Side-chain substitutions in a minibinder against a Moraxellaceae DUF695 protein

The starting design is a 65-residue minibinder that lays its second and third helices against a mostly helical surface of its target, a DUF695 domain-containing protein from Moraxellaceae.

Target sequence: MIYRINPKVAYLLEQFSSLEFFETMRNNYHLFLDGLEELFEIYMHNLPYNLRDLPLPEQADINWGETVLPNLRGTMDRIDIAYAKIKSGDFTYLYCASEIRSNDKGLSEFSLHWMDDLSYEKVKQCWDYYSIARQYASIIESTYPTSWDMDTLIHDFKKNDLFNDIKLDLPNSYPIYRVNPEMMVKSNEKLEKTGIYLCQDGEGERIEFMAASEEENNGVASVLAVGHDPETYETLYAEVNWVLIERIADEGGSDNSVYVENIKALASQICPQSGNWWSPANQSRSRYFNQGEIFPEIESYWGETIWYLEVTNKVE

Starting binder sequence: SLVEYFKELLEEVIKSGLDKDFVELYIEMSKYKKNPEVKELRDKLFDAFIETLKKQKEERNKKNQ

A model of the two together, with the target as the first chain:
């Protein structure tokens, strides 16, 4: 089987699914809410004497004090809880980033007029924090549980307005990734390991981030969108096979990286061909063996030690 | 007092070790975050939650070996 892996896309998916990326979103949302609470306290100490003559949407002591702020506080609490879960290893909680987008819809329904007489700079700073948190959240949500349009990630990251407020330095050389053929899962089956997975079905080079969870109802492998019903226009999905990809080096990745799984041997068998051989039991790292050497057994969680002949990248 | 009440609940939640108990208390303490003593207890609860989740994962990994 021949596979291609775009190392830039894989690198970006690693960054966007990281605890540190979620933490940056969380920290900016904290700063937003703290600033908003402070501004609202100032407003409450200086209420307009004609407040009850204003249109109902502009009576912010009720609207913001009893509805908007409590909802924003609830979102903060749920993001904090999700952070704890992700920090402990349950990356299915990346889904909670969508809570910020849900609040954005609610915020559009309530007047901001109460802020008009407050410090312009403090108000601006408050909403700048929200804007940053929202952009991070949108990117996280697109990474899990939904998925990216691959072309969006392939294009120049720094020129795309979608990423303007994201503080992410792209490396000069991307990592090398390799398929782990011992870690396969089908759509809707329970995932054993959080990571980036390559779709084995079809001709695409589609990779997606997928998360495992100990919780019974979470952490299943994705389905693939394949079209639309011509009558209802609903999205059509297909069940597909996924295989884990693993970073094996921090540099040297190429868009033309090709993996071919041709020759394998078990530990204790004789090496049939001199060359570099790799094993999932050896952290998917290569070792050189001469023809006639006996393949070693490596203790690992994989059970059997299986060695695969490394294939040189295709020559052009 | 409110602070003594939350101290007792914090001890009970740590003993139970149930995720839902940590979540419920964390959300309840949010109502009183302007009280610096409640904020301190809430921070302690959060740290205890992280530690409990870490230990739960370690125990499951042992059973899966």
């Amino acid at each position: 089987m021949i596979y291609r892996i775009n190392p830039k896309v894989a690198y970006l998916l690693e960054q966007f699914s990281s605890l540190e990326f979620f933490e940056t979103m969380r920290n900016n949302y904290h700063l937003f809410l703290d600033g908003l609470e402070e501004l609202f306290e100032i407003y409450m100490h200086n209420l307009p004497y004609n407040l009850r003559d204003l249109p109902l949407p502009e009576q912010a002591d009720i609207n913001w004090g009893e509805t908007v702020l409590p909802n924003l506080r609830g979102t903060m609490d749920r993001i904090d809880i999700a952070y704890a879960k992700i920090k402990s290893g349950d990356f299915t909680y990346l889904y909670c980033a969508s809570e910020i987008r849900s609040n954005d819809k609610g915020l559009s329904e309530f007047s901001l007029h109460w802020m008009d007489d407050l410090s312009y700079e403090k108000v601006k700073q408050c909403w700048d924090y929200y804007s940053i948190a929202r952009q991070y959240a949108s990117i996280i949500e697109s990474t899990y549980p939904t998925s990216w349009d691959m072309d969006t990630l392939i294009h120049d990251f720094k020129k795309n307005d979608l990423f303007n407020d994201i503080k992410l330095d792209l490396p000069n050389s991307y990592p090398i990734y390799r398929v782990n053929p011992e870690m396969m899962v089908k759509s809707n089956e329970k995932l054993e390991k959080t990571g980036i997975y390559l779709c084995q079905d079809g001709e695409g080079e589609r990779i997606e981030f997928m998360a495992a969870s100990e919780e019974e109802n979470n952490g299943v492998a994705s389905v693939l969108a394949v079209g639309h019903d011509p009558e209802t226009y609903e999205t059509l999905y297909a069940e597909v096979n996924w295989v884990l990809i693993e970073r094996i080096a921090d540099e040297g990745g190429s868009d033309n990286s090709v993996y071919v799984e041709n020759i394998k041997a078990l530990a204790s068998q004789i090496c049939p061909q001199s060359g570099n051989w790799w094993s999932p039991a050896n952290q998917s790292r290569s070792r050189y063996f001469n023809q006639g050497e006996i393949f070693p057994e490596i203790e690992s969680y994989w059970g059997e030690t299986i060695w695969y002949l490394e294939v040189t990248n295709k020559v052009e | 007092s409110l602070v003594e009440y939350f101290k007792e609940l914090l001890e009970e939640v740590i003993k139970s070790g149930l995720d839902k108990d940590f979540v419920e208390l964390y959300i309840e303490m949010s109502k009183y975050k302007k009280n610096p003593e409640v904020k301190e207890l809430r921070d302690k609860l959060f740290d205890a939650f992280i530690e409990t989740l870490k230990k739960q994962k370690e125990e499951r990994n042992k059973k899966n070996q």

Every structure and outcome here comes from computational prediction, and no binding has been measured.

On the binder's helix 2, V23, Y26 and I27 gather around target I81. On helix 3, F46, F49, I50 and L53 cover target A84 and its neighbors. Polar contacts border this patch, including salt bridges from binder D19, R42 and R60 to target K85, D77 and E214, respectively. Each mutant is made from, and compared with, the best design so far, called the reference.

The first mutant carries R60K on helix 3, where the arginine rests against target E214 and pairs with its charge. It ranks far worse, and no reliable bound arrangement emerges. Lysine keeps the positive charge, so arginine's longer reach and broad hydrogen-bonding group may be what matters.

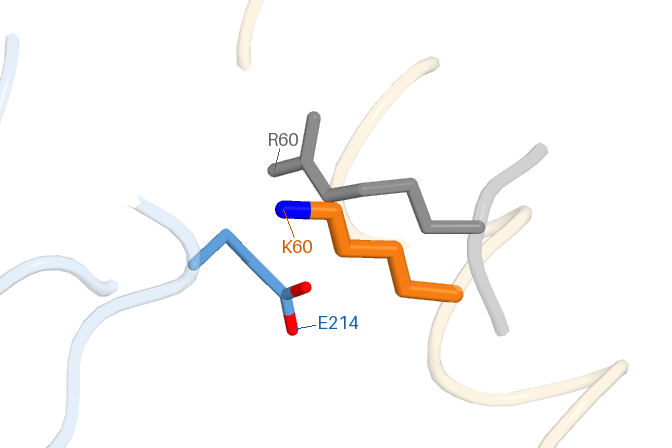
R60K beside target E214, with the old side chain in gray, the new one in orange and the target in blue. In every panel, a dashed line is a polar contact in that particular model; the discussion ignores those that don't recur across predictions.

Y26G removes a helix 2 tyrosine that hydrogen-bonds to target D80 and lies against D80 and I81. The substitution is predicted to be very harmful, leaving the binder's placement uncertain. Glycine supplies neither ring nor hydroxyl, and its flexibility probably loosens the helix too.

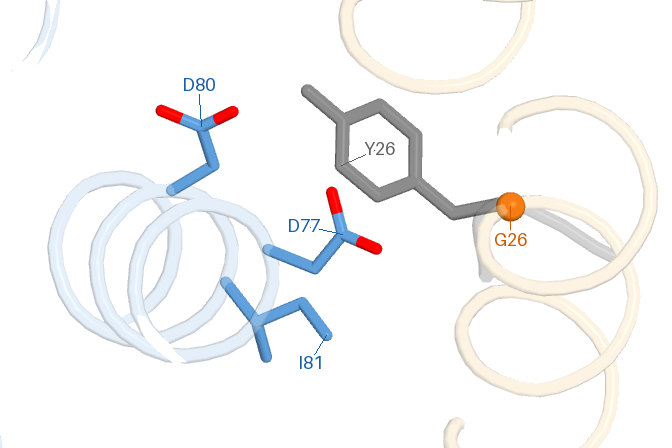
Y26G with target D77, D80 and I81.

Earlier in that helix, D19Y replaces the aspartate paired with target K85. The modelled interface deteriorates sharply, with no dependable docking position. A neutral tyrosine cannot keep the salt bridge, which is the likely cost.

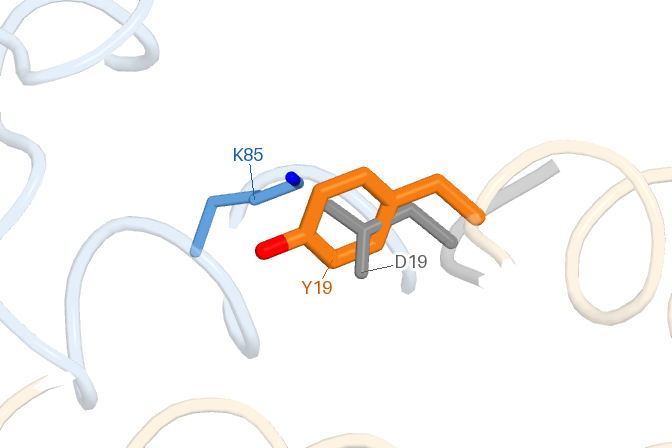
D19Y next to target K85.

The next mutant combines V23I and S30K on helix 2. The valine touches target I81, and the serine hydrogen-bonds to target D77. This design is expected to be a much weaker binder and cannot be placed with confidence. Lysine may be too long for the serine's spot, or be repelled by nearby target R73, but this mutant alone cannot assign blame to either substitution.

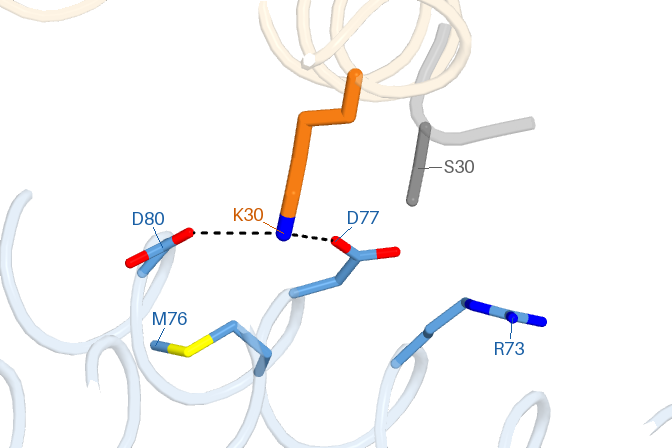
S30K among target R73, M76, D77 and D80.

K34R and F49L also come together. Binder K34 sits in a loop without a lasting target partner, while F49 on helix 3 leans on target A84. The mutant ranks better and becomes the reference. R34 forms a salt bridge with target E41, L49 keeps the contact with A84, and the binder shifts on the target. The added charge pair is a plausible cause, though its effect cannot be separated from the leucine's.

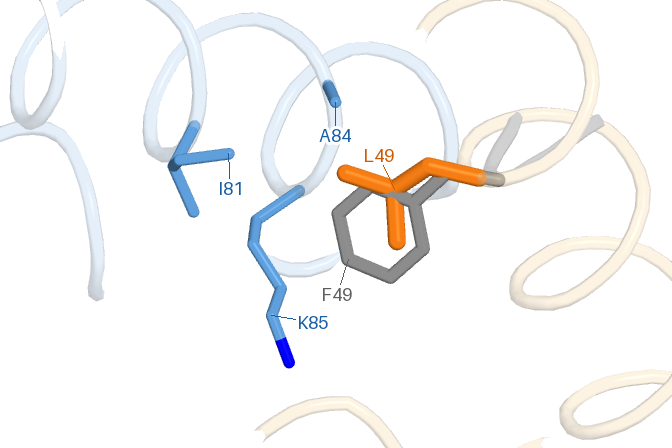
F49L with target I81, A84 and K85.

K33H alters the adjacent loop residue. This lysine pairs with target E37 in the starting design, but in the reference it only grazes target L33 and D34. The substitution is computed to be strongly unfavorable, and the binding mode becomes unclear. Such faint contacts do not explain so large an effect.

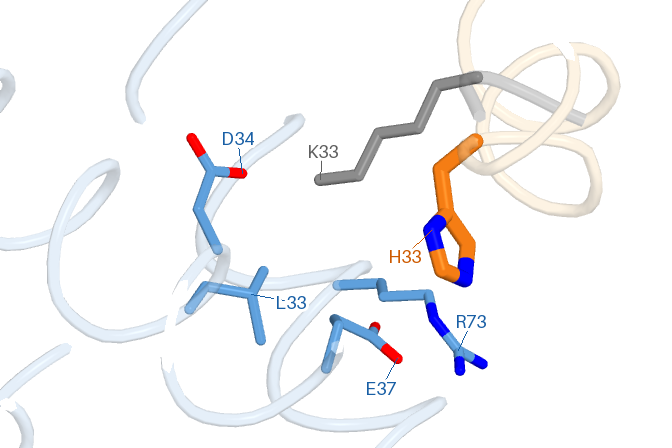
K33H near target L33, D34, E37 and R73.

On helix 3, K57R exchanges a lysine that brushes target S88, G89 and E214 for arginine. The mutant ranks far worse and has no well-defined position on the target. The charge is unchanged, and the contacts again offer no clear reason.

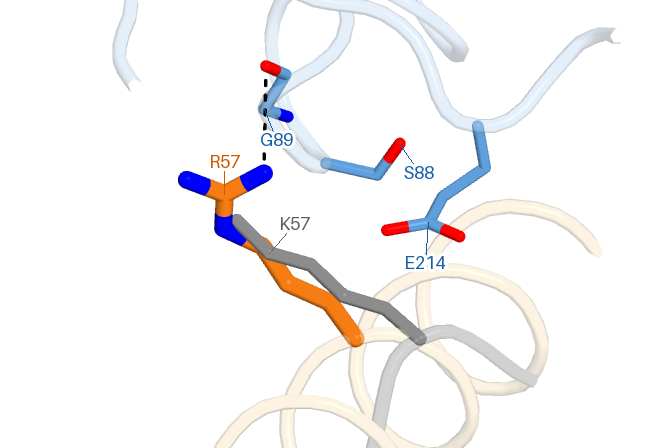
K57R with target S88, G89 and E214.

L49V and L53F change leucines a turn apart on helix 3. Both touch target A84, and L53 also meets target K85 and S88. Together they are predicted to be highly harmful, yielding no trustworthy complex. Valine is shorter and less suited to a helix, while phenylalanine may crowd the target surface. Either or both could be responsible.

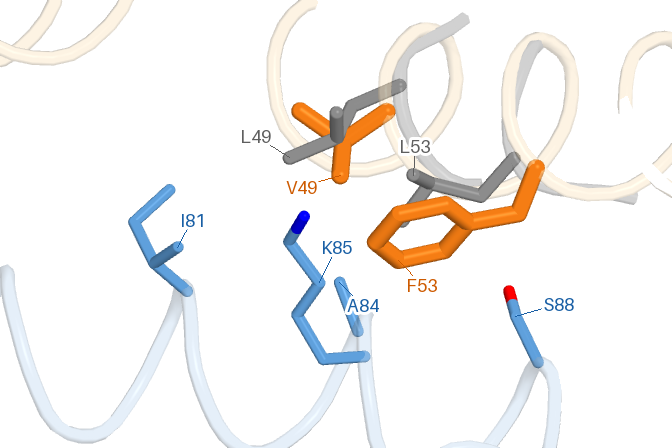
L49V and L53F with target I81, A84, K85 and S88.

S30N puts a somewhat larger polar group in place of the serine that hydrogen-bonds to target D77. The modelled interface deteriorates severely, and the binder's position is left in doubt. Asparagine can also donate hydrogen bonds, so this result, alongside the mutant containing S30K, suggests that the site needs serine's short reach.

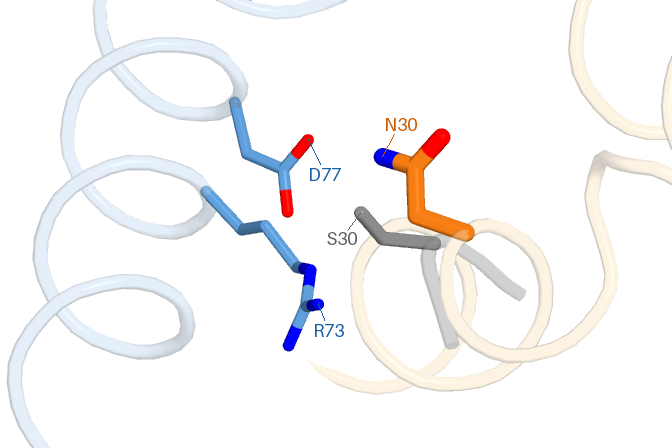
S30N beside target R73 and D77.

V23I now appears alone, adding a carbon to the side chain that touches target I81. It is computed to be favorable and is carried forward. I23 stays against I81, and binder I27 regains a contact there while Y26 loses its own. The slightly larger side chain seems to adjust how helix 2 fits around I81. This also points to S30K as the problem in the earlier pair, although the reference has changed since then.

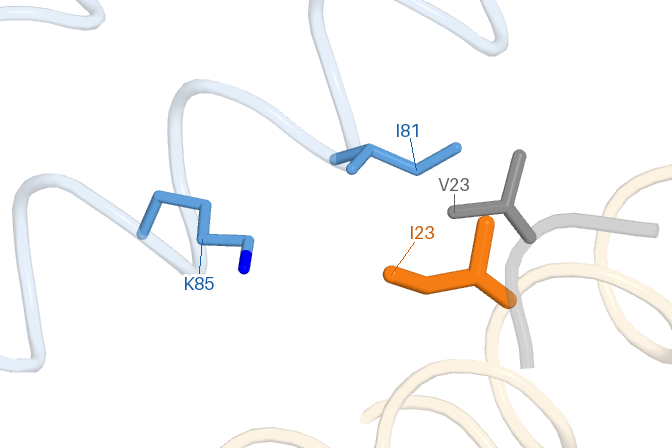
V23I with target I81 and K85.

K54I replaces a helix 3 lysine that only just reaches target K87 and S88. The mutant is expected to be a stronger binder and takes over as the reference. I54 settles against S88, probably extending the packed surface, and removing a positive charge near target K87 may help as well.

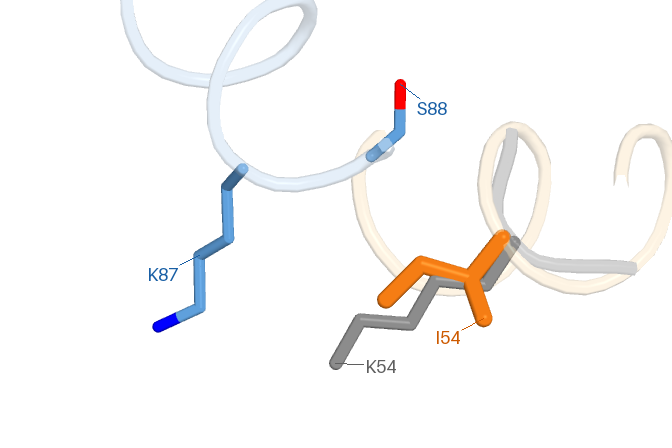
K54I next to target K87 and S88.

F46P changes the helix 3 phenylalanine whose ring spans target R26, D80, Y83 and A84. This mutant ranks far worse, with no convincing bound arrangement. Proline cannot cover the same area and lacks the backbone hydrogen that a helix needs, so both packing and helix shape are likely to suffer.

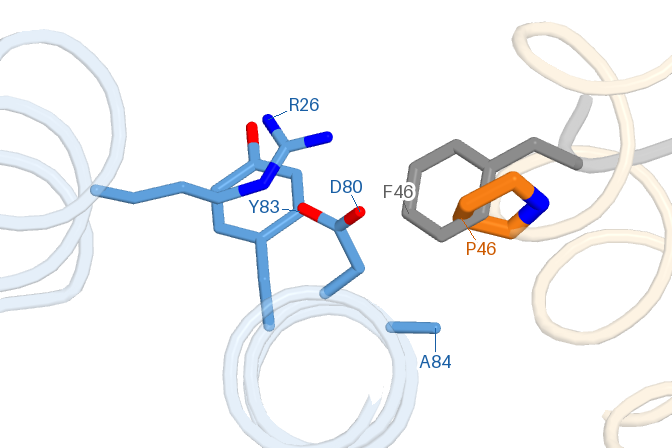
F46P among target R26, D80, Y83 and A84.

L49Y puts an aromatic ring back where the leucine contacts target A84. The modelled interface improves, and the substitution is kept. Y49 still rests on A84, while neighboring binder I50 gains a contact with target Y83. The benefit may come from a small adjustment in how helix 3 sits, since the new hydroxyl shows no hydrogen bond to the target.

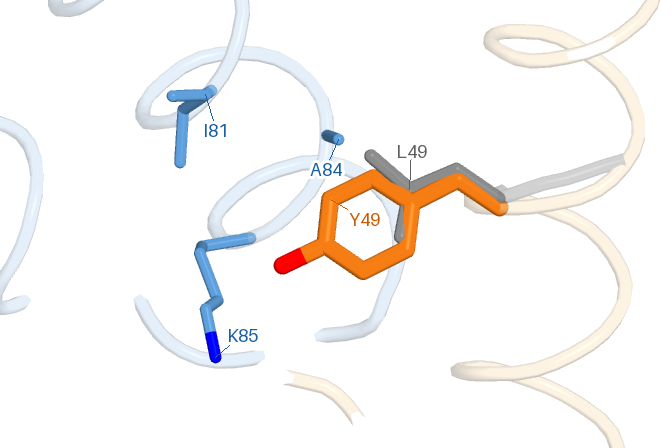
L49Y with target I81, A84 and K85.

I27T and F46W alter both contact helices at once. Binder I27 lies against target I81, and F46 against target R26, D80, Y83 and A84. The pair is computed to be highly unfavorable, and the binder no longer docks reliably. Threonine may be too small and polar for its site, or tryptophan too bulky for its own, but neither is tested alone.

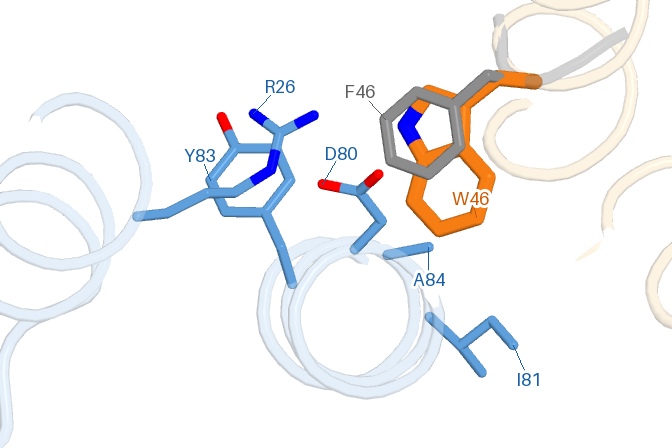
F46W with target R26, D80, I81, Y83 and A84.

The best design overall carries V23I, K34R, F49Y (reached by way of leucine) and K54I. It ranks far better than the starting design, and its interface is predicted with confidence.

Final binder sequence: SLVEYFKELLEEVIKSGLDKDFIELYIEMSKYKRNPEVKELRDKLFDAYIETLIKQKEERNKKNQ

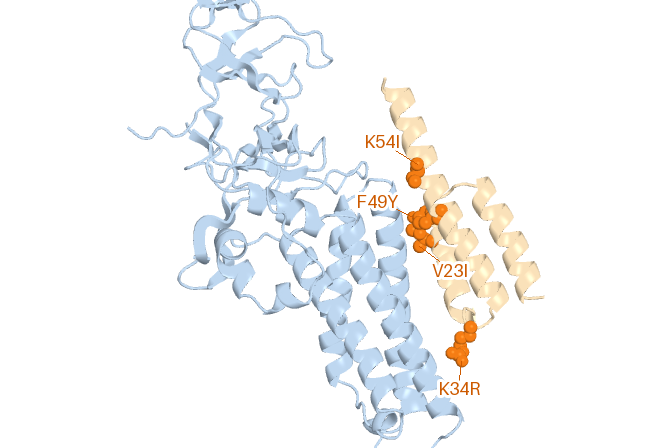
The final complex, with the target in pale blue, the binder in pale orange and the side chains that differ from the start as orange spheres.

Against this target, the predictions favor a largely hydrophobic face over the helix that bears I81 and A84. On binder helix 2, that means isoleucines at 23 and 27 against target I81, with Y26 hydrogen-bonding to target D80. On helix 3, it means F46, Y49, I50 and L53 around target A84, extended by I54 onto target S88. Around that face, they favor polar groups of suitable charge and length: binder D19 for target K85, a small S30 and the untested R42 for target D77, and R60 for target E214. Binder R34 pairs with target E41, though its benefit is seen only alongside another substitution.

The predictions argue against glycine at binder position 26, proline at 46, longer side chains at 30 and tyrosine in place of the acid at 19, as well as the pairs L49V with L53F and I27T with F46W. They also caution against treating lysine and arginine as interchangeable: position 60 prefers arginine and 57 prefers lysine. Light contact does not make a position free to change, since K33H and K57R are both predicted to be very harmful.